# Side chains at the edge of a phosphoesterase sheet

The target is a phosphoesterase from Bacillota, possibly one domain of it: MAEIKIGILSDTHISKDNYKIDELLKKYFNDVDLVIHAGDYKSSKVIEAIKKHKNFVGVYGNNDGNAVKELVREKEIIKLNGYRIGIYHGHGEGKTTIDKAYEIFKEDKVDIIIFGHSHIPIIKTMNKTLMLNPGSPTSKRKERWYSVIILELDKNCVNAQIKFFNNI

The starting design is a 63-residue minibinder: RTIEEMAEKAMADGTLTAEMKEVLREQVKEADGLELEDLKIKKISENEFTITYTFRFKPAEKR

A model of the two together, with the target as the first chain:
């Protein structure tokens, strides 16, 4: 069984300078089979830039407008190499970001949940679910580093790597 | 304590200590079919480093 390599990013918050996406893909996602974006693009041109080079799955976040919402849904579930992967930005009221991402899939029997919103990279487990937040590759708040995740799915083996960087 | 803070301390000290690994491992509770097999921190340059988690992870569909 061939492994699948996934580049995961979120919260890019790019309005006009889409060339940053091309540079990011070239530098950090050169050999991935699929790119997953967990929301807050901000321009639909981010989606267009990714699709030029890679297969793409995405969801929208709370800062995304109609152009993005016409291209992606709020919530997705995909299956890759036998793993069910839920994708949700984690926005909304109440509970913490990670709790919201977990709860929206509680009836869906997912193995892996990919979320964003906080701009804080996370690798945690909740029960038998692997929770992944890639942070942001372009929009830091209090974090000292930008980040993305490389996820590798193999037979009964999963590698999750956070890449931390200060320049593209 | 964030993943970023722990990784920076490990890289500054030149090694990932057993105590630091334990703090990161506490974030990932093991269960039947989801086990952490390895945890590595690697400095690429002054402007880039990685943390890699390797899980033995049997998908729910196959259990």
């Amino acid at each position: 069984m061939a492994e699948i390599k996934i580049g995961i990013l979120s919260d890019t918050h790019i309005s006009k300078d889409n060339y940053k996406i091309d540079e990011l893909l070239k530098k950090y996602f050169n050999d991935v089979d699929l790119v997953i974006h967990a929301g807050d693009y901000k321009s639909s041109k981010v989606i267009e830039a990714i699709k030029k080079h890679k297969n793409f799955v995405g969801v929208y976040g709370n800062n995304d407008g109609n152009a993005v919402k016409e291209l992606v849904r709020e919530k997705e579930i995909i299956k890759l190499n036998g793993y069910r992967i839920g994708i949700y930005h984690g926005h909304g009221e109440g509970k913490t970001t990670i709790d919201k991402a977990y709860e929206i899939f509680k009836e869906d029997k997912v193995d892996i949940i990919i979320f964003g919103h906080s701009h804080i990279p996370i690798i945690k487990t909740m029960n038998k679910t692997l929770m992944l937040n890639p942070g942001s590759p372009t929009s830091k708040r209090k974090e000292r580093w930008y980040s993305v995740i490389i996820l590798e799915l193999d037979k009964n083996c999963v590698n999750a790597q956070i890449k931390f960087f200060n320049n593209i | 304590r964030t993943i970023e803070e722990m990784a920076e301390k490990a890289m500054a000290d030149g090694t990932l200590t057993a105590e630091m690994k334990e703090v990161l491992r506490e974030q990932v509770k093991e269960a039947d079919g989801l086990e952490l097999e390895d945890l590595k921190i690697k400095k690429i340059s002054e402007n880039e480093f990685t943390i890699t988690y390797t899980f033995r992870f049997k998908p729910a569909e196959k259990r």

In the starting model, the binder's second strand pairs with target residues V158 to F164. Its helices lie against the target's I122 to T125, R144 and W145, and a loop reaches the target's Y83. All structures and binding effects here are computed estimates, and none has been tested in the laboratory.

Each candidate makes swaps in the binder and is compared with the working design, the best one so far.

## The helices and the paired strand

What does E4F+Q27N+E48K+R63E do to the helices, strand and tail?

Result: Predicted affinity is essentially unchanged. In the first helix, F4 removes a negative charge near target E143 and packs on P121, but gives up hydrogen bonds to the backbone of target R144 and W145. N27 keeps the backbone bond to target T125, while K48 packs on target F165 and brings a like charge near target K27. Gains and losses may cancel.

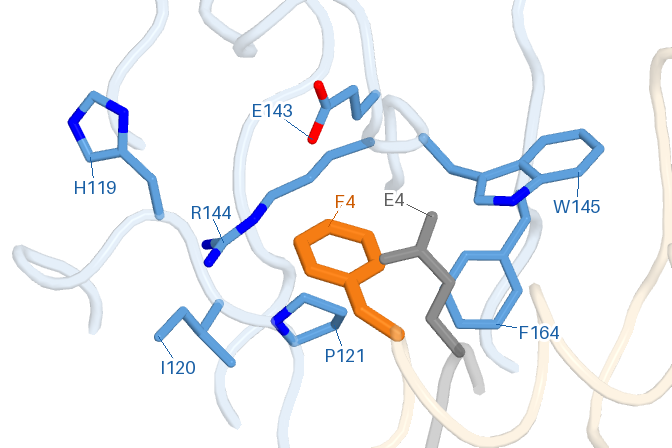
E4F near target P121, E143, W145 and F164, with the old side chain gray, the new one orange and target residues blue. Throughout, dashed lines are the polar contacts of just the one model drawn; some don't hold up in repeat predictions, and the text doesn't count them.

How does I3A+A31S, in the first helix and middle loop, compare?

Result: It scores level with the working design. I3 packs on target I122, I162 and F164, whereas A3 only grazes F164. S31 trades packing on target K128 for a hydrogen bond to the N127 backbone. Either that compensates, or I3 contributes little.

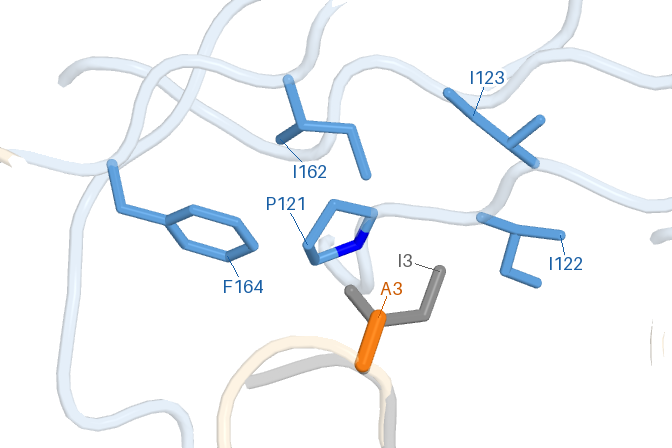
I3A beside target I122, I162 and F164.

What follows from K29S+F55M, in the second helix and paired strand?

Result: Predicted affinity holds steady. S29 adds a side-chain hydrogen bond to target T125. M55 loses the ring's contact with target I123 but still packs on L130, so a flexible hydrophobic chain seems acceptable here.

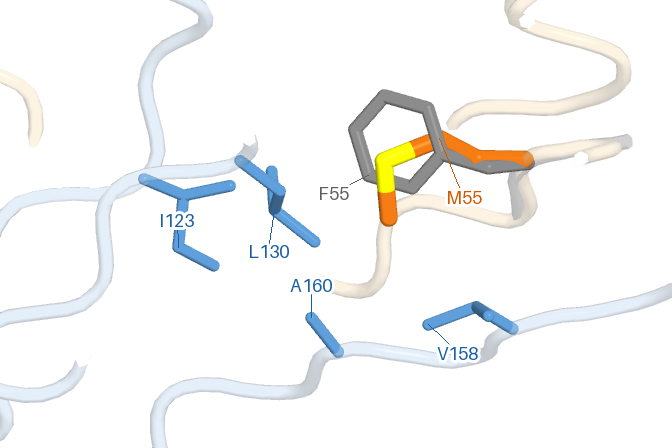
F55M among target I123, L130 and V158.

Does I51V+F57Y, in the strand and the loop after it, alter the fit?

Result: The candidate scores about the same. V51 preserves the backbone bond to target I162 and the packing on F164. Y57 stays against target Y83 and V158, exchanging D111 and L130 for packing on N156. Both swaps retain much of the original chemistry.

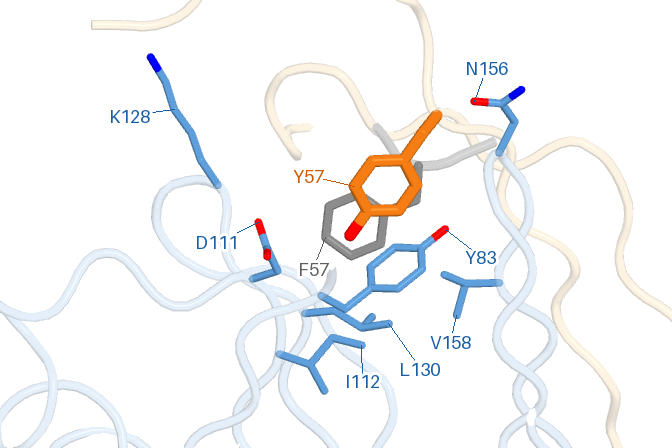
F57Y near target Y83, D111, N156 and V158.

## The loops and the end of the strand

What happens with the loop swaps D32N+P59A?

Result: No clear change in stability is predicted. D32 scarcely reaches target K128, while neutral N32 packs on it, pairs with its backbone and hydrogen-bonds to D111. A59 makes no lasting contact. Binder F55 and F57 each lose some packing, possibly offsetting the gain.

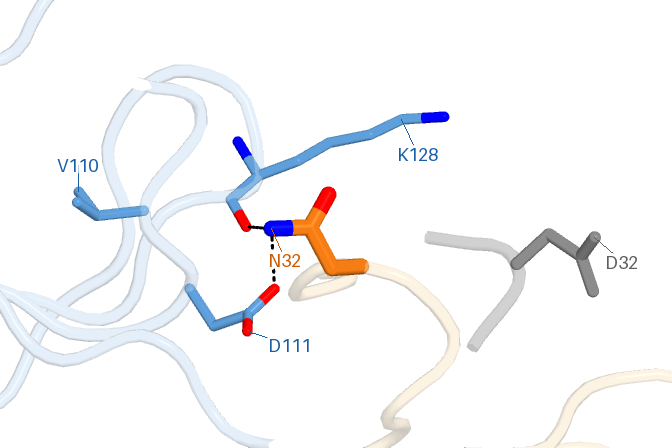
D32N near target D111 and K128, with the old binder superimposed on the new pose.

How does G33I+T54I, in the middle loop and strand, fare?

Result: Predicted affinity increases, and this becomes the working design. G33 has no steady partner, but I33 packs on target K124, whose long hydrocarbon stem can suit a nonpolar neighbor. I54 replaces a hydrogen bond to target N159 with packing.

The helical contacts also rearrange. Binder I3 leaves its hydrophobic patch, while E19 engages target W145 and V23 meets F164. Binder Q27 now bonds to the target's P121 backbone, and D32 pairs with T125. Neither swap can be credited separately.

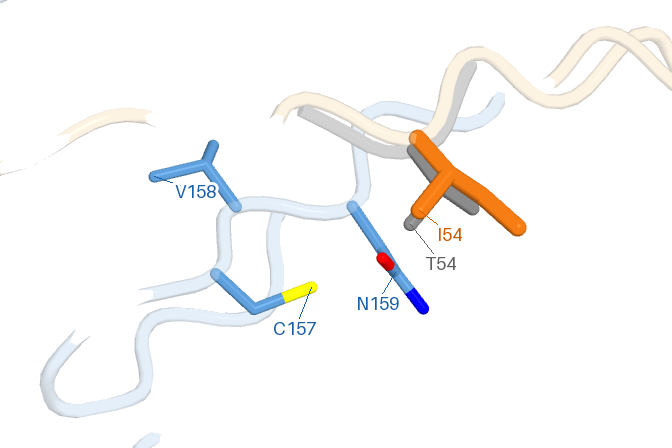
T54I beside target C157, V158 and N159.

What is the effect of E19Q+T52S+F55M+F57L?

Result: The swaps are predicted to destabilize the complex. In the second helix, uncharged Q19 loses the salt bridge to target R144 and the hydrogen bond to W145. S52 keeps its bond to target Q161, but M55 loses I123, and L57 loses Y83, D111 and V158. The pose shifts, plausibly because both ends of the interface loosen together.

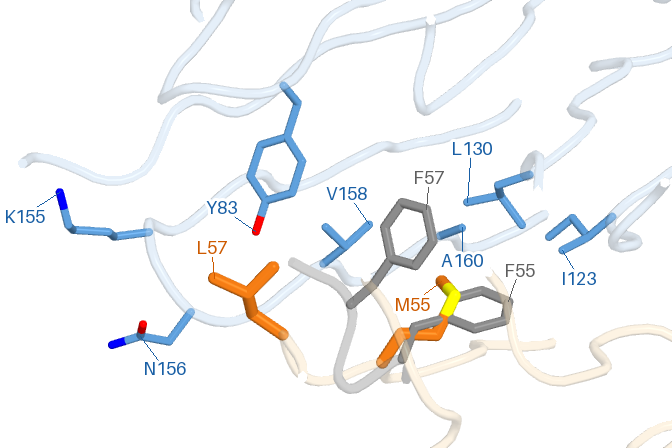
F55M+F57L near target Y83, I123, L130 and V158.

Where does F55I+F57R, at the strand's end, stand?

Result: It scores far below the working design. I55 still packs on target L130 and V158 but misses I123. R57 leaves target V158 and D111 and hydrogen-bonds to the backbone of N81 and G82, and the binder shifts. These polar bonds appear to be a poor exchange for aromatic packing.

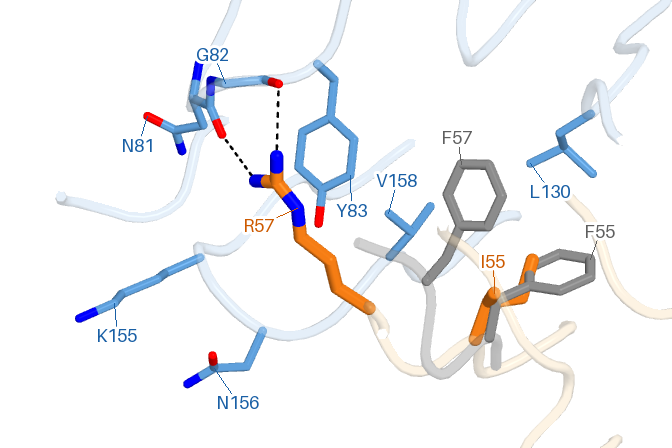
F55I+F57R near target N81, G82, Y83, L130 and V158.

What does D32S+E48M+F55D+P59M do across the loops and strand?

Result: Predicted affinity decreases. D55 keeps its backbone bond but loses the packing on target I123, L130 and V158, a nonpolar surface ill suited to a carboxylate. S32 loses the pairing with target T125, and M59 keeps Y83 but loses G82. New packing by M48 on target Y28, K163 and F165 apparently cannot compensate.

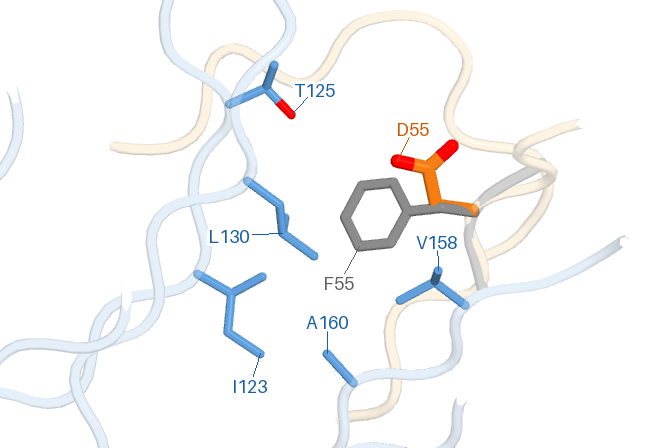
F55D facing target I123, L130 and V158.

How does E19D+E30L+F57L+R63K compare?

Result: Predicted affinity stays much the same. D19 retains the salt bridge to target R144 and the hydrogen bond to W145, and L30 only brushes the target. L57 now packs on target L130 and V158 and keeps the backbone bond to Y83. Position 57 can therefore manage without a ring, perhaps provided it still covers this hydrophobic patch.

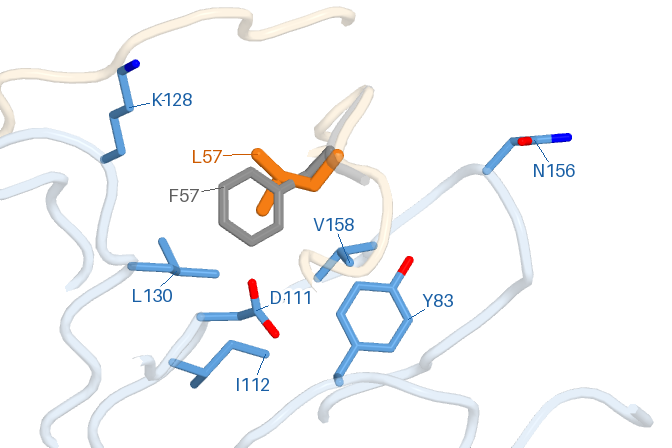
F57L near target Y83, L130 and V158.

What comes of R56M+F57Y+A60E+R63K, toward the binder's C terminus?

Result: This candidate scores below the working design. M56 gains packing on target C157, but Y57 retains only N156, and E60 loses the backbone bond to D111 as the pose moves. Tyrosine was tolerated earlier, so the context probably matters. Placing E60 near the acidic target D111 may contribute.

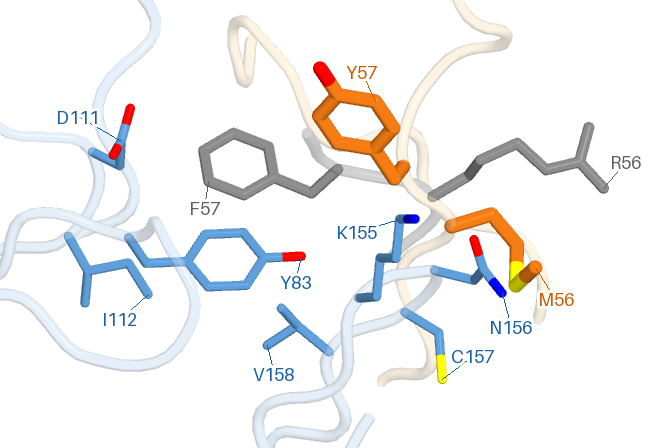
R56M+F57Y near target Y83, D111, N156 and C157.

What does E19D+F57R do at opposite ends of the interface?

Result: A less stable complex is predicted. R57 packs on target Y83 and N156 but leaves V158 and D111. The binder shifts, and D19 has no steady partner. Since D19 held its polar contacts alongside L57, arginine is the likelier cause.

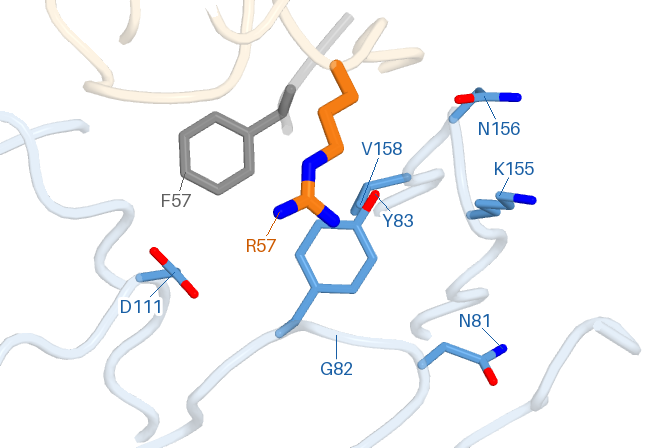
F57R near target Y83, D111, N156 and V158.

And how does F57R+E61G, both in the terminal loop, fare?

Result: Predicted affinity decreases. Position 61 has no lasting contact before or after. R57 bonds to the target's G82 backbone and again leaves V158, while binder E19 and V23 lose W145 and F164 in a shifted pose. The recurring pattern suggests that arginine at 57 unsettles even the distant helix.

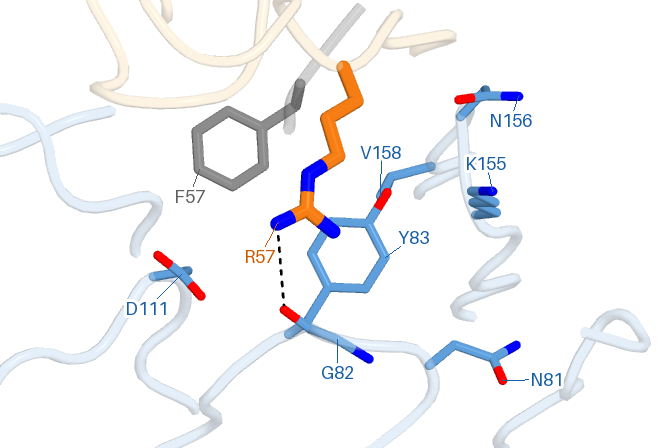
F57R near target G82, Y83, N156 and V158.

## Around target W145 and F164

What is the effect of E19D+E48G+T50S+A60M?

Result: The candidate scores below the working design, and the contacts do not clearly explain why. D19 keeps its polar bonds, S50 still packs on target Q161 and K163, and M60 adds packing on K109 to D111. G48 replaces a marginal contact. Glycine and serine favor strands less than the residues they replace, which might weaken the binder's sheet.

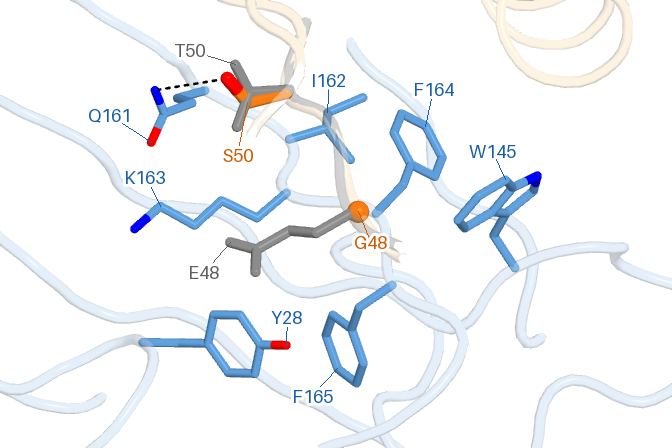
E48G+T50S near target Q161, K163, F164 and F165.

How does Q27N+F49L, in the second helix and paired strand, compare?

Result: The pair is predicted to destabilize the complex. F49 packs on target W145 and F164, whereas L49 keeps only the backbone bond to F164. As the pose shifts, N27 leaves target P121 and F164 for K124 and T125. Q27N was tolerated in the starting arrangement, which casts suspicion on the lost ring, although Q27 has different partners now.

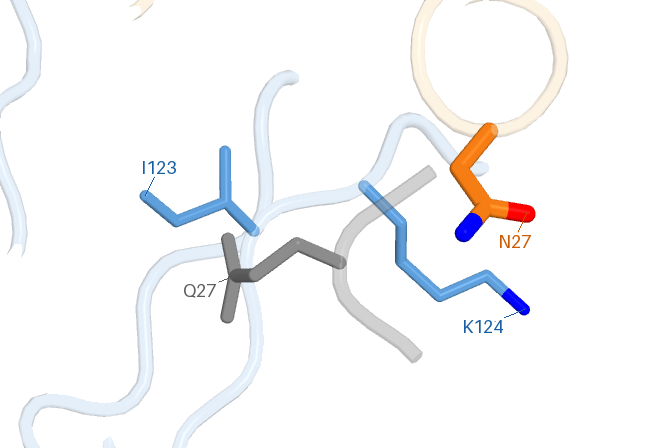
Q27N near target I123 and K124, with the old binder superimposed on the new pose.

What follows from V23F+Y53I+F55T+R63L?

Result: Predicted affinity decreases sharply. In the helix, F23 adds packing on target W145, while binder E19 loses its hold there. On the strand, I53 keeps target I123 and the backbone bond to A160. T55 adds a hydrogen bond to the target's V158 backbone but loses all the ring's packing. As with D55, leaving that hydrophobic surface uncovered is a likely cost.

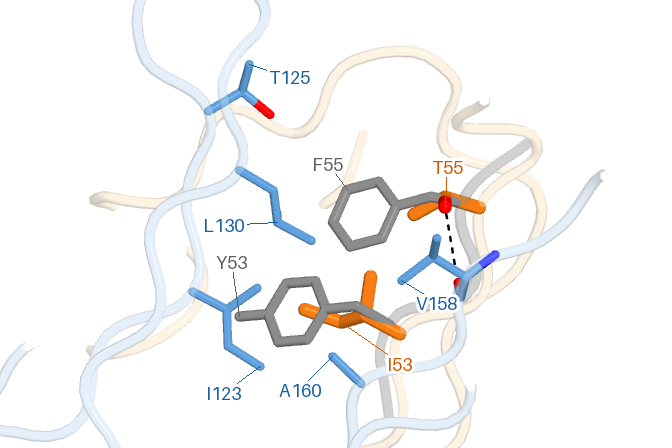
Y53I+F55T near target I123, L130, V158 and A160.

What does V23T+E30R+D32N+E61G do in the second helix and loops?

Result: It scores above the working design and replaces it. T23 keeps the packing on target F164 and both packs on and hydrogen-bonds to W145, while binder E19 loses its own bond there. E30 scarcely meets the target, but R30 packs on I120, bonds to the P121 backbone and forms a salt bridge with E143. N32 keeps the T125 pairing and adds packing on target K124, and G61 only grazes D111. Binder E26 also gains a salt bridge with target R144. The better polar matching probably helps, though no swap is isolated.

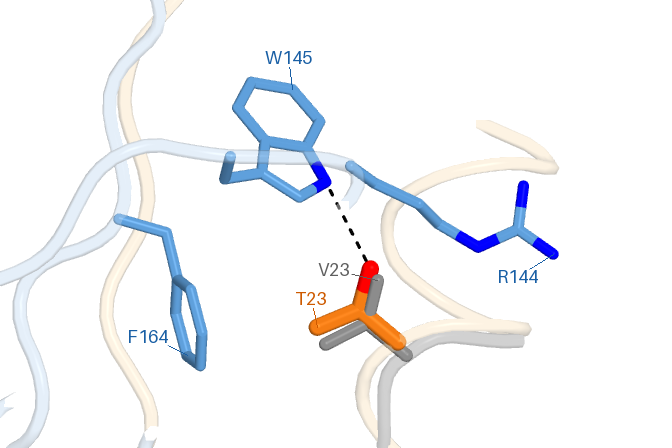
V23T beside target R144, W145 and F164.

## What the target asks of a binder

The best design overall carries V23T+E30R+D32N+G33I+T54I+E61G and has a confidently predicted interface: RTIEEMAEKAMADGTLTAEMKETLREQVKRANILELEDLKIKKISENEFTITYIFRFKPAGKR

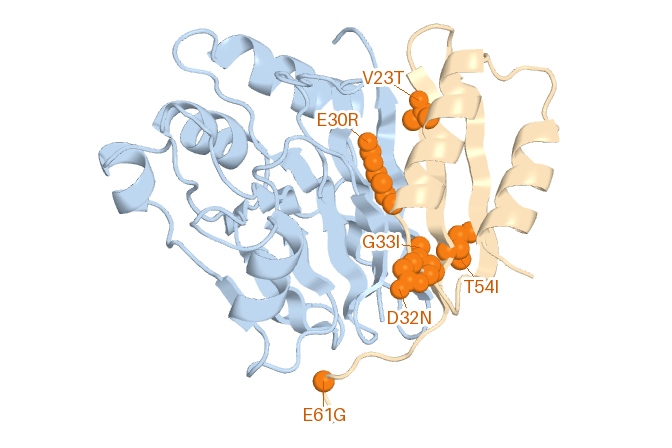
The final complex, with the target pale blue, the binder pale orange and side chains that differ from the start shown as orange spheres.

The predictions favor a binder strand that pairs along the target's edge through positions 49, 51, 53 and 55, with hydrophobic side chains alongside. F49 covers target W145 and F164, F55 covers I123, L130 and V158, and F57 meets Y83 and V158. Methionine at 55, and leucine or tyrosine at 57, are tolerated only in some combinations.

On the second helix, the models favor a small hydrogen-bonding residue at 23 for target W145, an acid at 26 for R144, and arginine at 30 for E143. The middle loop suits backbone pairing with target T125 at 32 and a hydrophobic residue at 33 against I123 and K124.

The predictions argue against arginine at 57, small polar or acidic residues at 55, and changing both of those rings together. More tentatively, they discourage removing the ring at 49 or putting glycine in the paired strand.